The target was an Activator of Hsp90 ATPase 1 family protein from Actinomycetes, possibly a single domain of it.

Target sequence: MGRTRDAGYQIGVSTTLDAPPEAVLGVLAGARGQECWLGEGARVDLEVGAVFSAADGSTGEVRGLGRGERIRVRRRRPDGRTTTQQVAVARRGARTVMVLHEEGLESPRERERRRAHWRGVAHRLVGLVEEAARTAAGAGG

Starting minibinder: SKEYRERYKKIFRKVKNGELSPEEVRSDPEMMRALVSYYIERGMDGDPEVALYMFVINVKYDD

Here is the predicted structure of the unmutated complex.
Amino acid sequence: MGRTRDAGYQIGVSTTLDAPPEAVLGVLAGARGQECWLGEGARVDLEVGAVFSAADGSTGEVRGLGRGERIRVRRRRPDGRTTTQQVAVARRGARTVMVLHEEGLESPRERERRRAHWRGVAHRLVGLVEEAARTAAGAGG
Amino acid sequence: SKEYRERYKKIFRKVKNGELSPEEVRSDPEMMRALVSYYIERGMDGDPEVALYMFVINVKYDD
């Protein structure tokens, strides 16, 4: 019997960074950032409809863009299951909140596994944002 | 009950049209309960900060 009540589970992870939204989104959109949240080997031009593959065999398609504030993709795993993943930035005073979100998960157990995954991704992205901020301030040279 | 859905819709409309800021929503426990309840029904684990920022994004973009 079809079950519409199990349309999907979702998880989000947020973190606050001491960088402007443009810098955070720039990392998310850039090559190194894309590998963090889309997976190793993933690289896509940010246009609605653009497709990409990652080293783990998954594929994806860009489904939505904001006015430089979010990137939304549909992902397909090698086993054919799909989810929708989104990264976004929002201003909070002088700082920026970065939100990483995935929906279409099949169970609370999968949701917890994806929470751990996205927390790890967030940690790596914070590192990239901090690195970019040091270079932009001219301290890097 | 269905009261949180009605409250969610009202909060959504007010934020979308500029009558209410995300900061005001964050500061109001009843509004935050409505947001959290809405997202729990949609399969989220009820993290208030995530619920708030997902809400902000959804108001700004048509989903």

All structures and outcomes here were predicted by computation at the binding interface, and none was measured.

The first step was V50I in the binder's fourth helix, where valine rested against target G12 and V13. Predicted binding held steady, so the starting design remained the current lead. Isoleucine kept both contacts and reached along the target strand to S14, so there seemed to be room for an extra carbon, though it brought no clear gain.

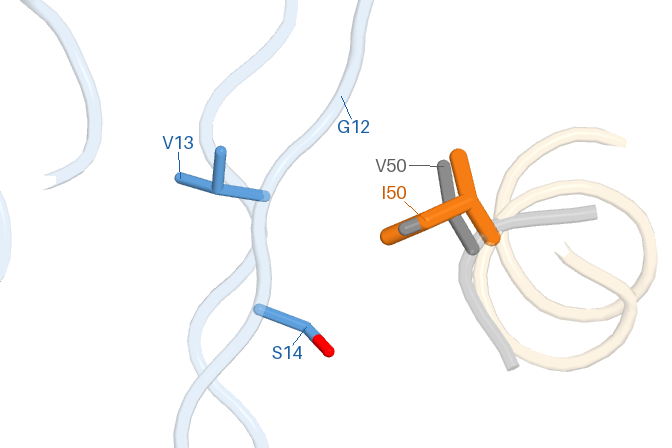
V50I beside target G12, V13 and S14, with the old side chain in gray, the new one in orange and target residues in blue. Only one of the repeated predictions is pictured each time, with dashes for its possible hydrogen bonds; the text follows the consensus of the predictions, so the two can differ.

Next came I57L, further along the same helix, where isoleucine lay against target A88. This variant was expected to bind more strongly than the starting design, and it became the current lead. Leucine touched the same alanine. The two side chains have equal size but branch at different carbons, so a better fit of shape was plausible, although the contacts alone did not explain the gain.

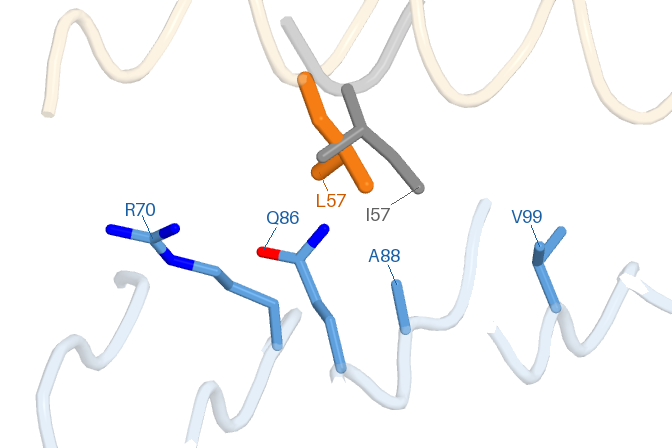
I57L with target R70, Q86, A88 and V99.

D45F, made with L57 now in place, changed the loop between the binder's third and fourth helices. The aspartate leaned on target R115 and formed a salt bridge with it. Modelled binding after the mutation was reduced. Phenylalanine only grazed target Q10 and R111, so the binder apparently gave up a charge pair without finding a pocket for the ring.

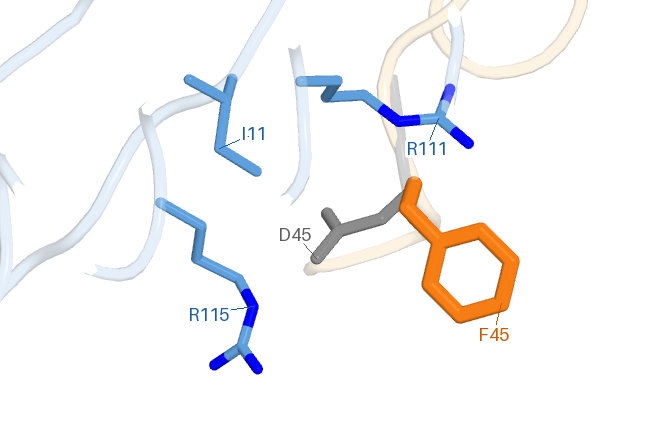
D45F with target I11, R111 and R115.

D45Q replaced that same partner of target R115 with a neutral amide. Introducing it was predicted to lower binding. Glutamine touched target R111 and R115, hydrogen bonded to R115 and made backbone-to-backbone hydrogen bonds with target Q10 and G12, while binder E49 lost its hydrogen bond to target S14. The added contacts seemed unable to make up for the missing negative charge.

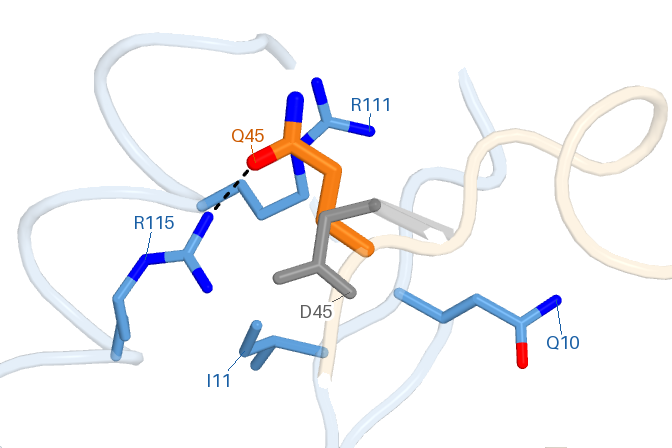
D45Q with target Q10, I11, R111 and R115.

D63E lengthened the binder's C-terminal residue, which formed a salt bridge with target R70. Predicted binding deteriorated versus the current lead. Glutamate carried the same charge but made no lasting contact with the target, perhaps because its longer, more flexible side chain placed the carboxylate less well.

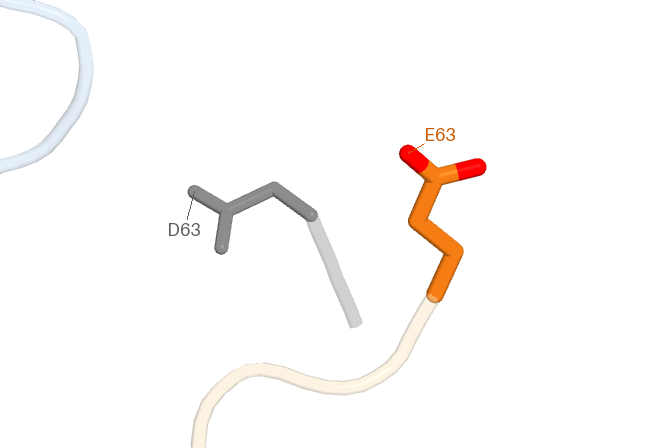
D63E, with the old binder laid onto the new pose and no target residue near enough to draw.

L57S put a small polar residue where binder leucine met target A88. Binding was expected to be far weaker than the current lead's. The variant could not be placed reliably on the target, so there were no new contacts to interpret. The loss of nonpolar bulk against the target's sheet was a likely cause.

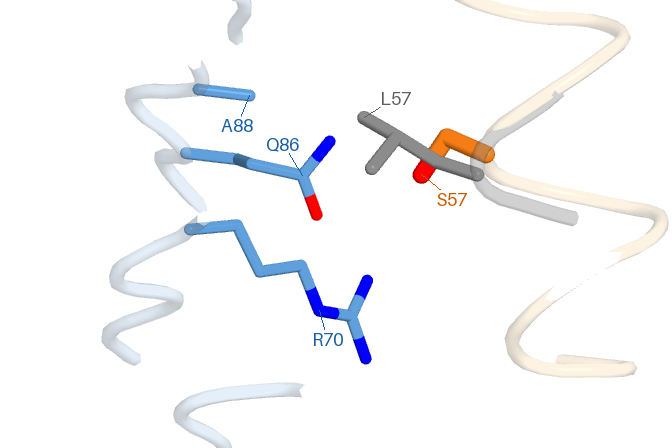
L57S with target R70, Q86 and A88.

V50L returned to the binder valine lying over target G12 and V13. Computed binding after this mutation was sharply reduced, and no dependable bound arrangement emerged. Since isoleucine had been tolerated, size alone was an unlikely explanation. Valine and isoleucine both branch right beside the backbone, and leucine's more distant fork may have fitted poorly against this strand.

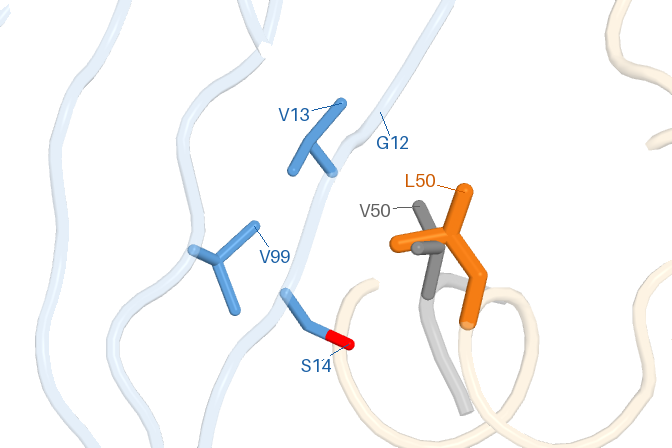
V50L with target G12, V13, S14 and V99.

L57H swapped the binder leucine on target A88 for a polar ring. Introducing it was predicted to lower binding greatly. Histidine instead touched target R72 and hydrogen bonded to target Q86, while binder Y53 picked up the contact with A88. Further away, binder R42 and G43 lost their backbone hydrogen bonds to target Q10, and binder E49 lost its bond to target S14. Accommodating the ring seemed to unsettle other parts of the interface.

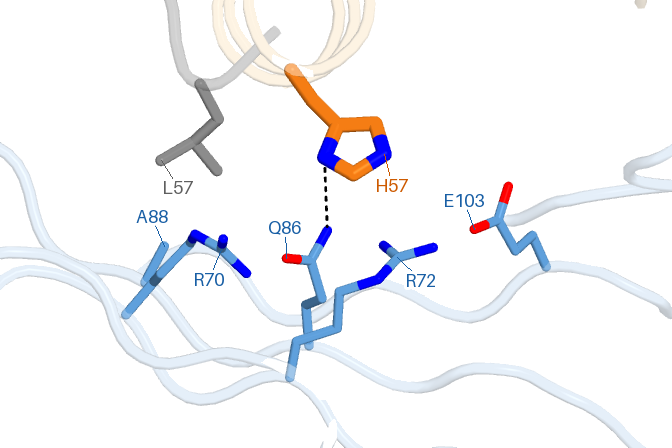
L57H with target R70, R72, Q86, A88 and E103.

D63Y placed an aromatic residue at the binder's C-terminus, where aspartate paired with target R70. Predicted binding deteriorated badly. Tyrosine found no stable partner, and hydrogen bonds disappeared between binder E49 and target S14 and between binder Y61 and the backbone of target R67. Together with D63E, this suggested that both the charge and the short reach of aspartate mattered.

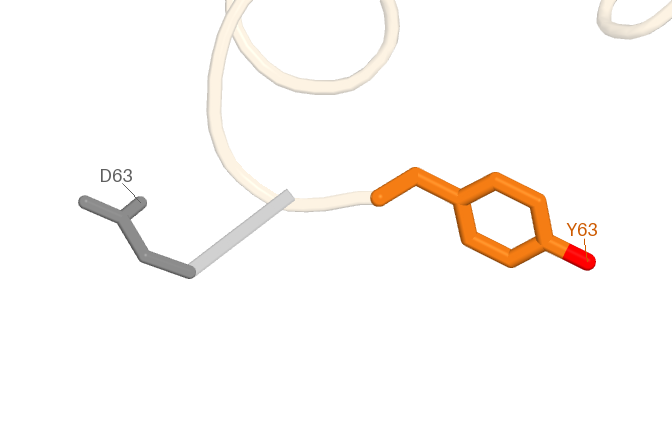
D63Y, with the old binder laid onto the new pose and no target residue within drawing range.

Y39Q moved to the binder's third helix, where tyrosine only brushed target Q10. The variant was expected to bind far more weakly than the current lead. Glutamine brushed Q10 too, so the contacts did not explain the drop. The ring may have helped support the binder's own structure.

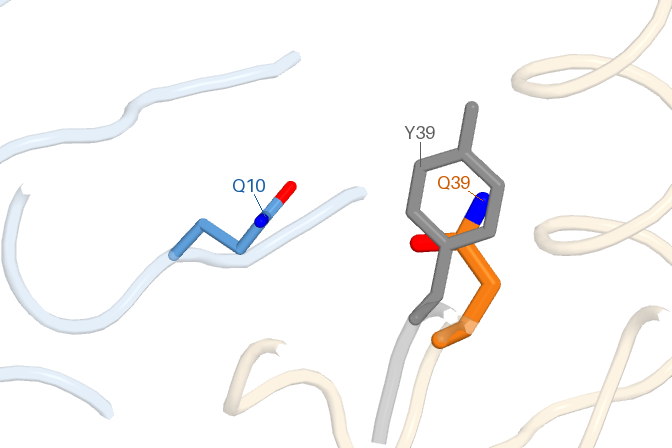
Y39Q with target Q10.

G43D added a side chain to a binder loop glycine whose backbone hydrogen bonded to target R111 and to the backbone of target Q10. Modelled binding afterward was about unchanged, and the mutation was not kept. Aspartate preserved both bonds and gained contact with target Y9, while binder E49 lost its bond to target S14. The position apparently could hold a small polar side chain without disturbing the backbone pairing.

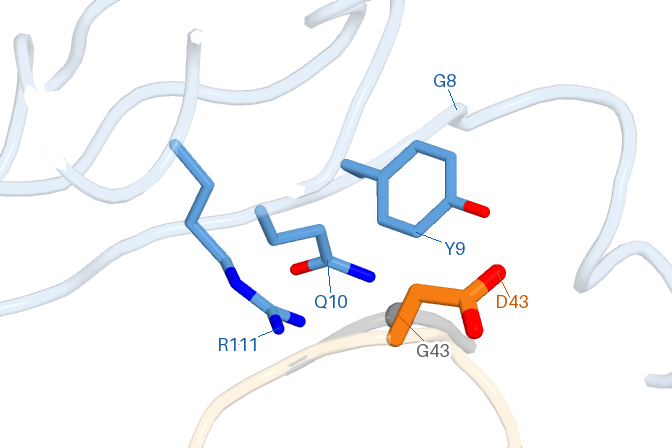
G43D with target G8, Y9, Q10 and R111.

Y39L tried an aliphatic residue in place of the binder tyrosine that skimmed target Q10. Introducing it was predicted to lower binding. Leucine had no persistent target contact, although binder D45 gained one with target I11. The loss was smaller than with glutamine, which would fit leucine replacing some of the ring's hydrophobic bulk.

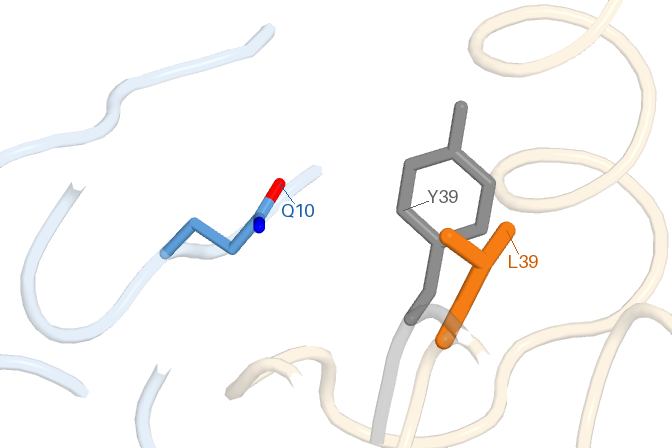
Y39L with target Q10.

V50I was then tried again, this time alongside L57, with the valine still sitting on target G12 and V13. Predicted binding improved, and V50I/I57L became the current lead. As before, isoleucine extended the contact to target S14, though here binder E49 lost its hydrogen bond to that serine. Broader coverage of the strand probably helped, but the contacts did not show why it paid off only in this background.

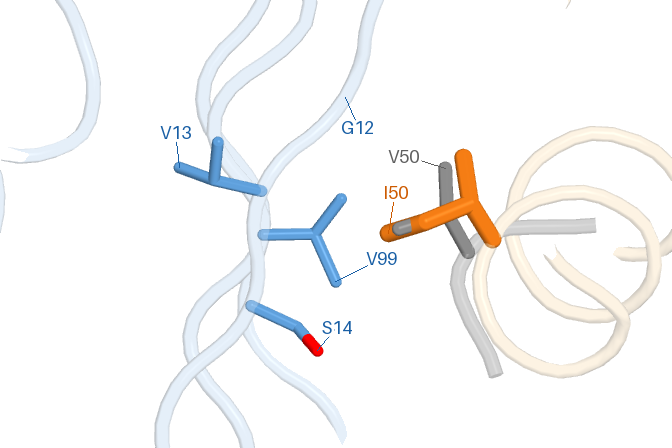
V50I with target G12, V13, S14 and V99.

D45E added one carbon to the binder aspartate that bridged to target R115. Binding was expected to be far weaker than the current lead's. Glutamate retained the salt bridge, and binder R42 gained contact with target D6, so the contacts offered no direct explanation. With phenylalanine and glutamine also disfavored, the loop seemed to need a short acid, perhaps because a longer one reached the arginine only under strain.

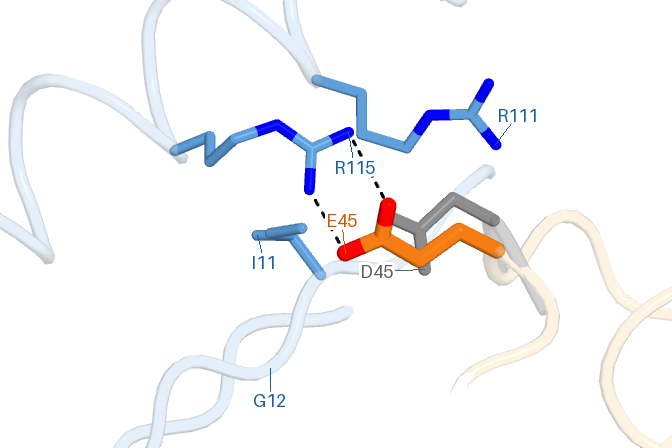
D45E with target I11, G12, R111 and R115.

M44G removed the neighboring binder side chain, which lay against target Q10. Computed binding after the mutation was improved, making M44G/V50I/I57L the current lead. The glycine backbone hydrogen bonded to target R111, while binder Y39 settled onto target Q10 and binder D45 onto target I11. Glycine's small size and backbone freedom likely let the loop fit more closely.

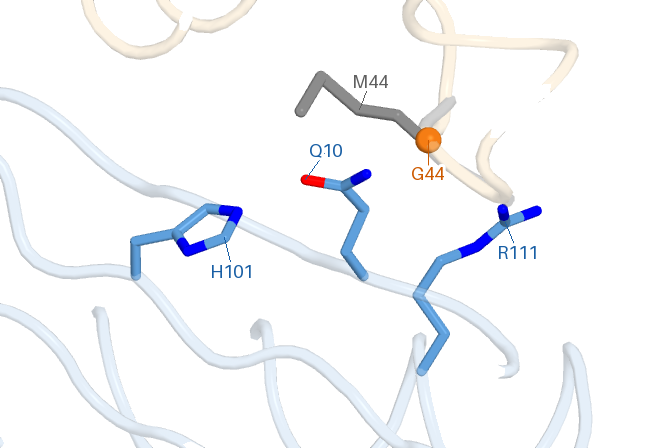
M44G with target Q10, H101 and R111.

E41Y changed a glutamate in the binder's third helix that had no regular contact with the target. Introducing it was predicted to leave binding intact, and the current lead stayed as it was. Tyrosine hydrogen bonded to the backbone of target G2 and touched target R3, while binder Y61 lost its bond to the backbone of target R67. These changes may have cancelled out, or contacts with a possibly mobile chain end may have been worth little.

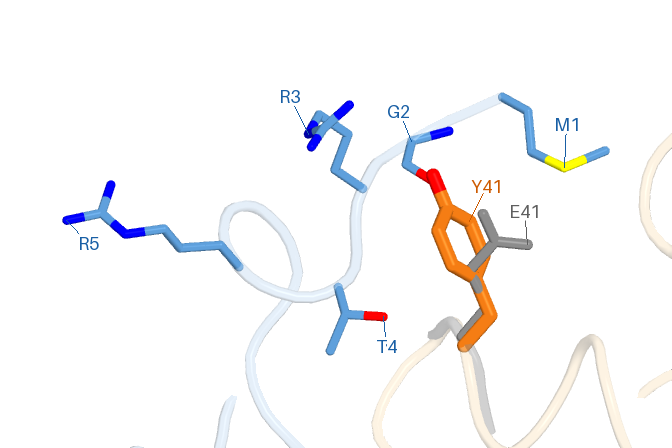
E41Y with target M1, G2, R3, T4 and R5.

M54W enlarged a residue in the binder's fourth helix that rested on target H101. Predicted binding held steady, so methionine was retained. Tryptophan pressed against target Q10 and hydrogen bonded to it, binder D45 gained contact with target R111, and binder E49 recovered its bond to target S14. However, binder L57 came away from target R70 and A88, which suggested that gains in one patch were paid for in another.

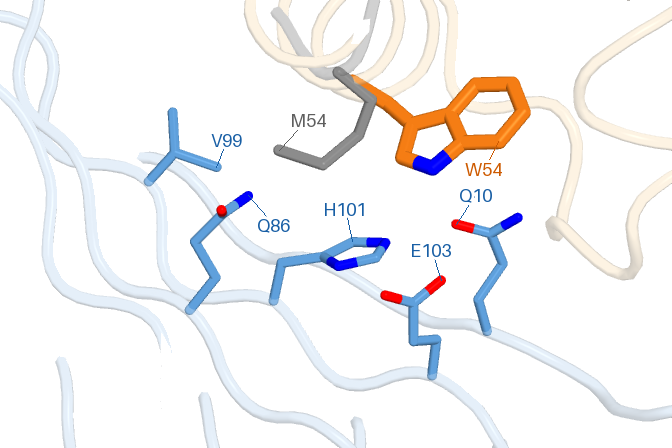
M54W with target Q10, Q86, V99, H101 and E103.

G44S put a small side chain on the binder glycine whose backbone bonded to target R111. This variant was expected to bind far more weakly than the current lead. Serine made no stable contact, and the binder shifted, with its Y39, R42 and G43 all losing interactions with target Q10. Binder D45, D47 and E49 found new partners in target R119, S14 and V97, respectively. Since glycine had also outperformed methionine, the loop's closest fit may have required a shape that side chains hindered.

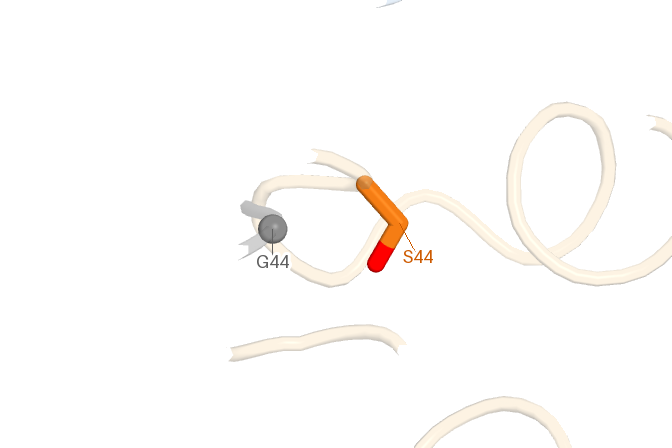
G44S, with the old binder laid onto the new pose and no target residue close enough to show.

G43L introduced a branched nonpolar residue at the adjacent binder glycine, which made backbone hydrogen bonds to target Q10 and R111. Modelled binding afterward was greatly reduced, and the binder's position on the target was uncertain. Aspartate had been accepted here, so glycine itself was not essential. Leucine was more likely too bulky or too greasy for these polar surroundings.

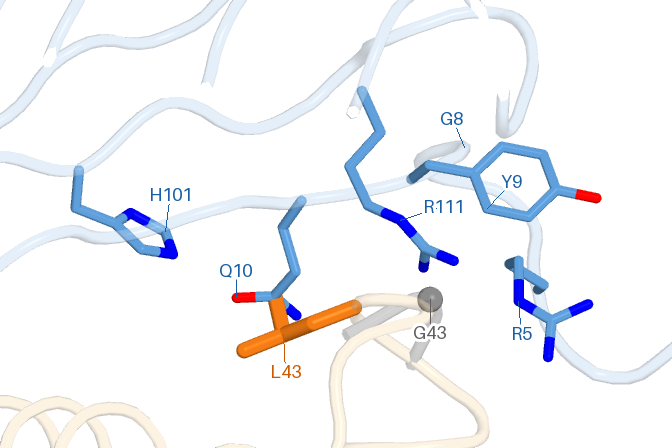
G43L laid onto the earlier design's pose, with target R5, G8, Y9, Q10, H101 and R111.

The best design overall was M44G/V50I/I57L, which had a confidently modelled interface and was predicted to bind far better than the starting minibinder.

Final sequence: SKEYRERYKKIFRKVKNGELSPEEVRSDPEMMRALVSYYIERGGDGDPEIALYMFVLNVKYDD

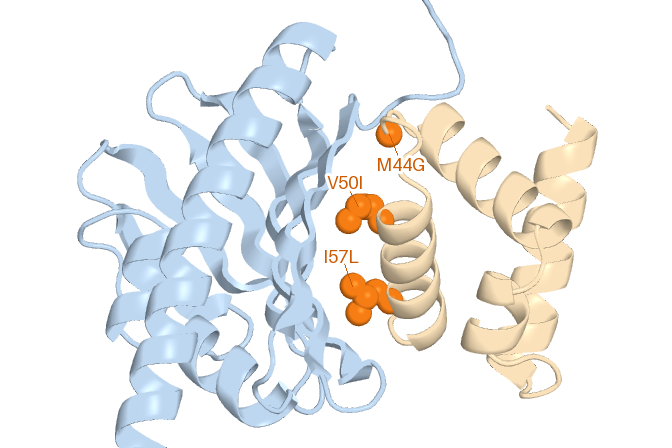
The whole final complex, with the target in pale blue, the binder in pale orange and the side chains that differ from the start as orange spheres.

Against this target, the predictions favored a binder helix with closely fitted nonpolar side chains facing the sheet. That meant isoleucine at binder position 50, over target G12, V13 and S14, and leucine at position 57, against target R70 and A88. Binder Y53 covered target A90, V97 and V99 but was never varied, and binder M54 met target H101, with tryptophan offering no net gain there.

They also favored a compact binder loop using its backbone to bond with target Q10 and R111, with glycine or aspartate at 43, glycine at 44 and tyrosine nearby at 39. Short acids suited the target's arginines, with binder D45 pairing with R115 and binder D63 with R70 and R72. Binder E49 bridged to target R92, and binder K60 and Y61 engaged target E69, though no step tested those three.

The changes to avoid, as predicted, were leucine at binder positions 43 and 50, serine at 44, serine or histidine at 57, loss of the ring at 39, and replacement of D45 or D63, even by glutamate. Side chain shape and length appeared to matter more than simply adding contacts, and a mutation that looked neutral in one background was worth trying again in another.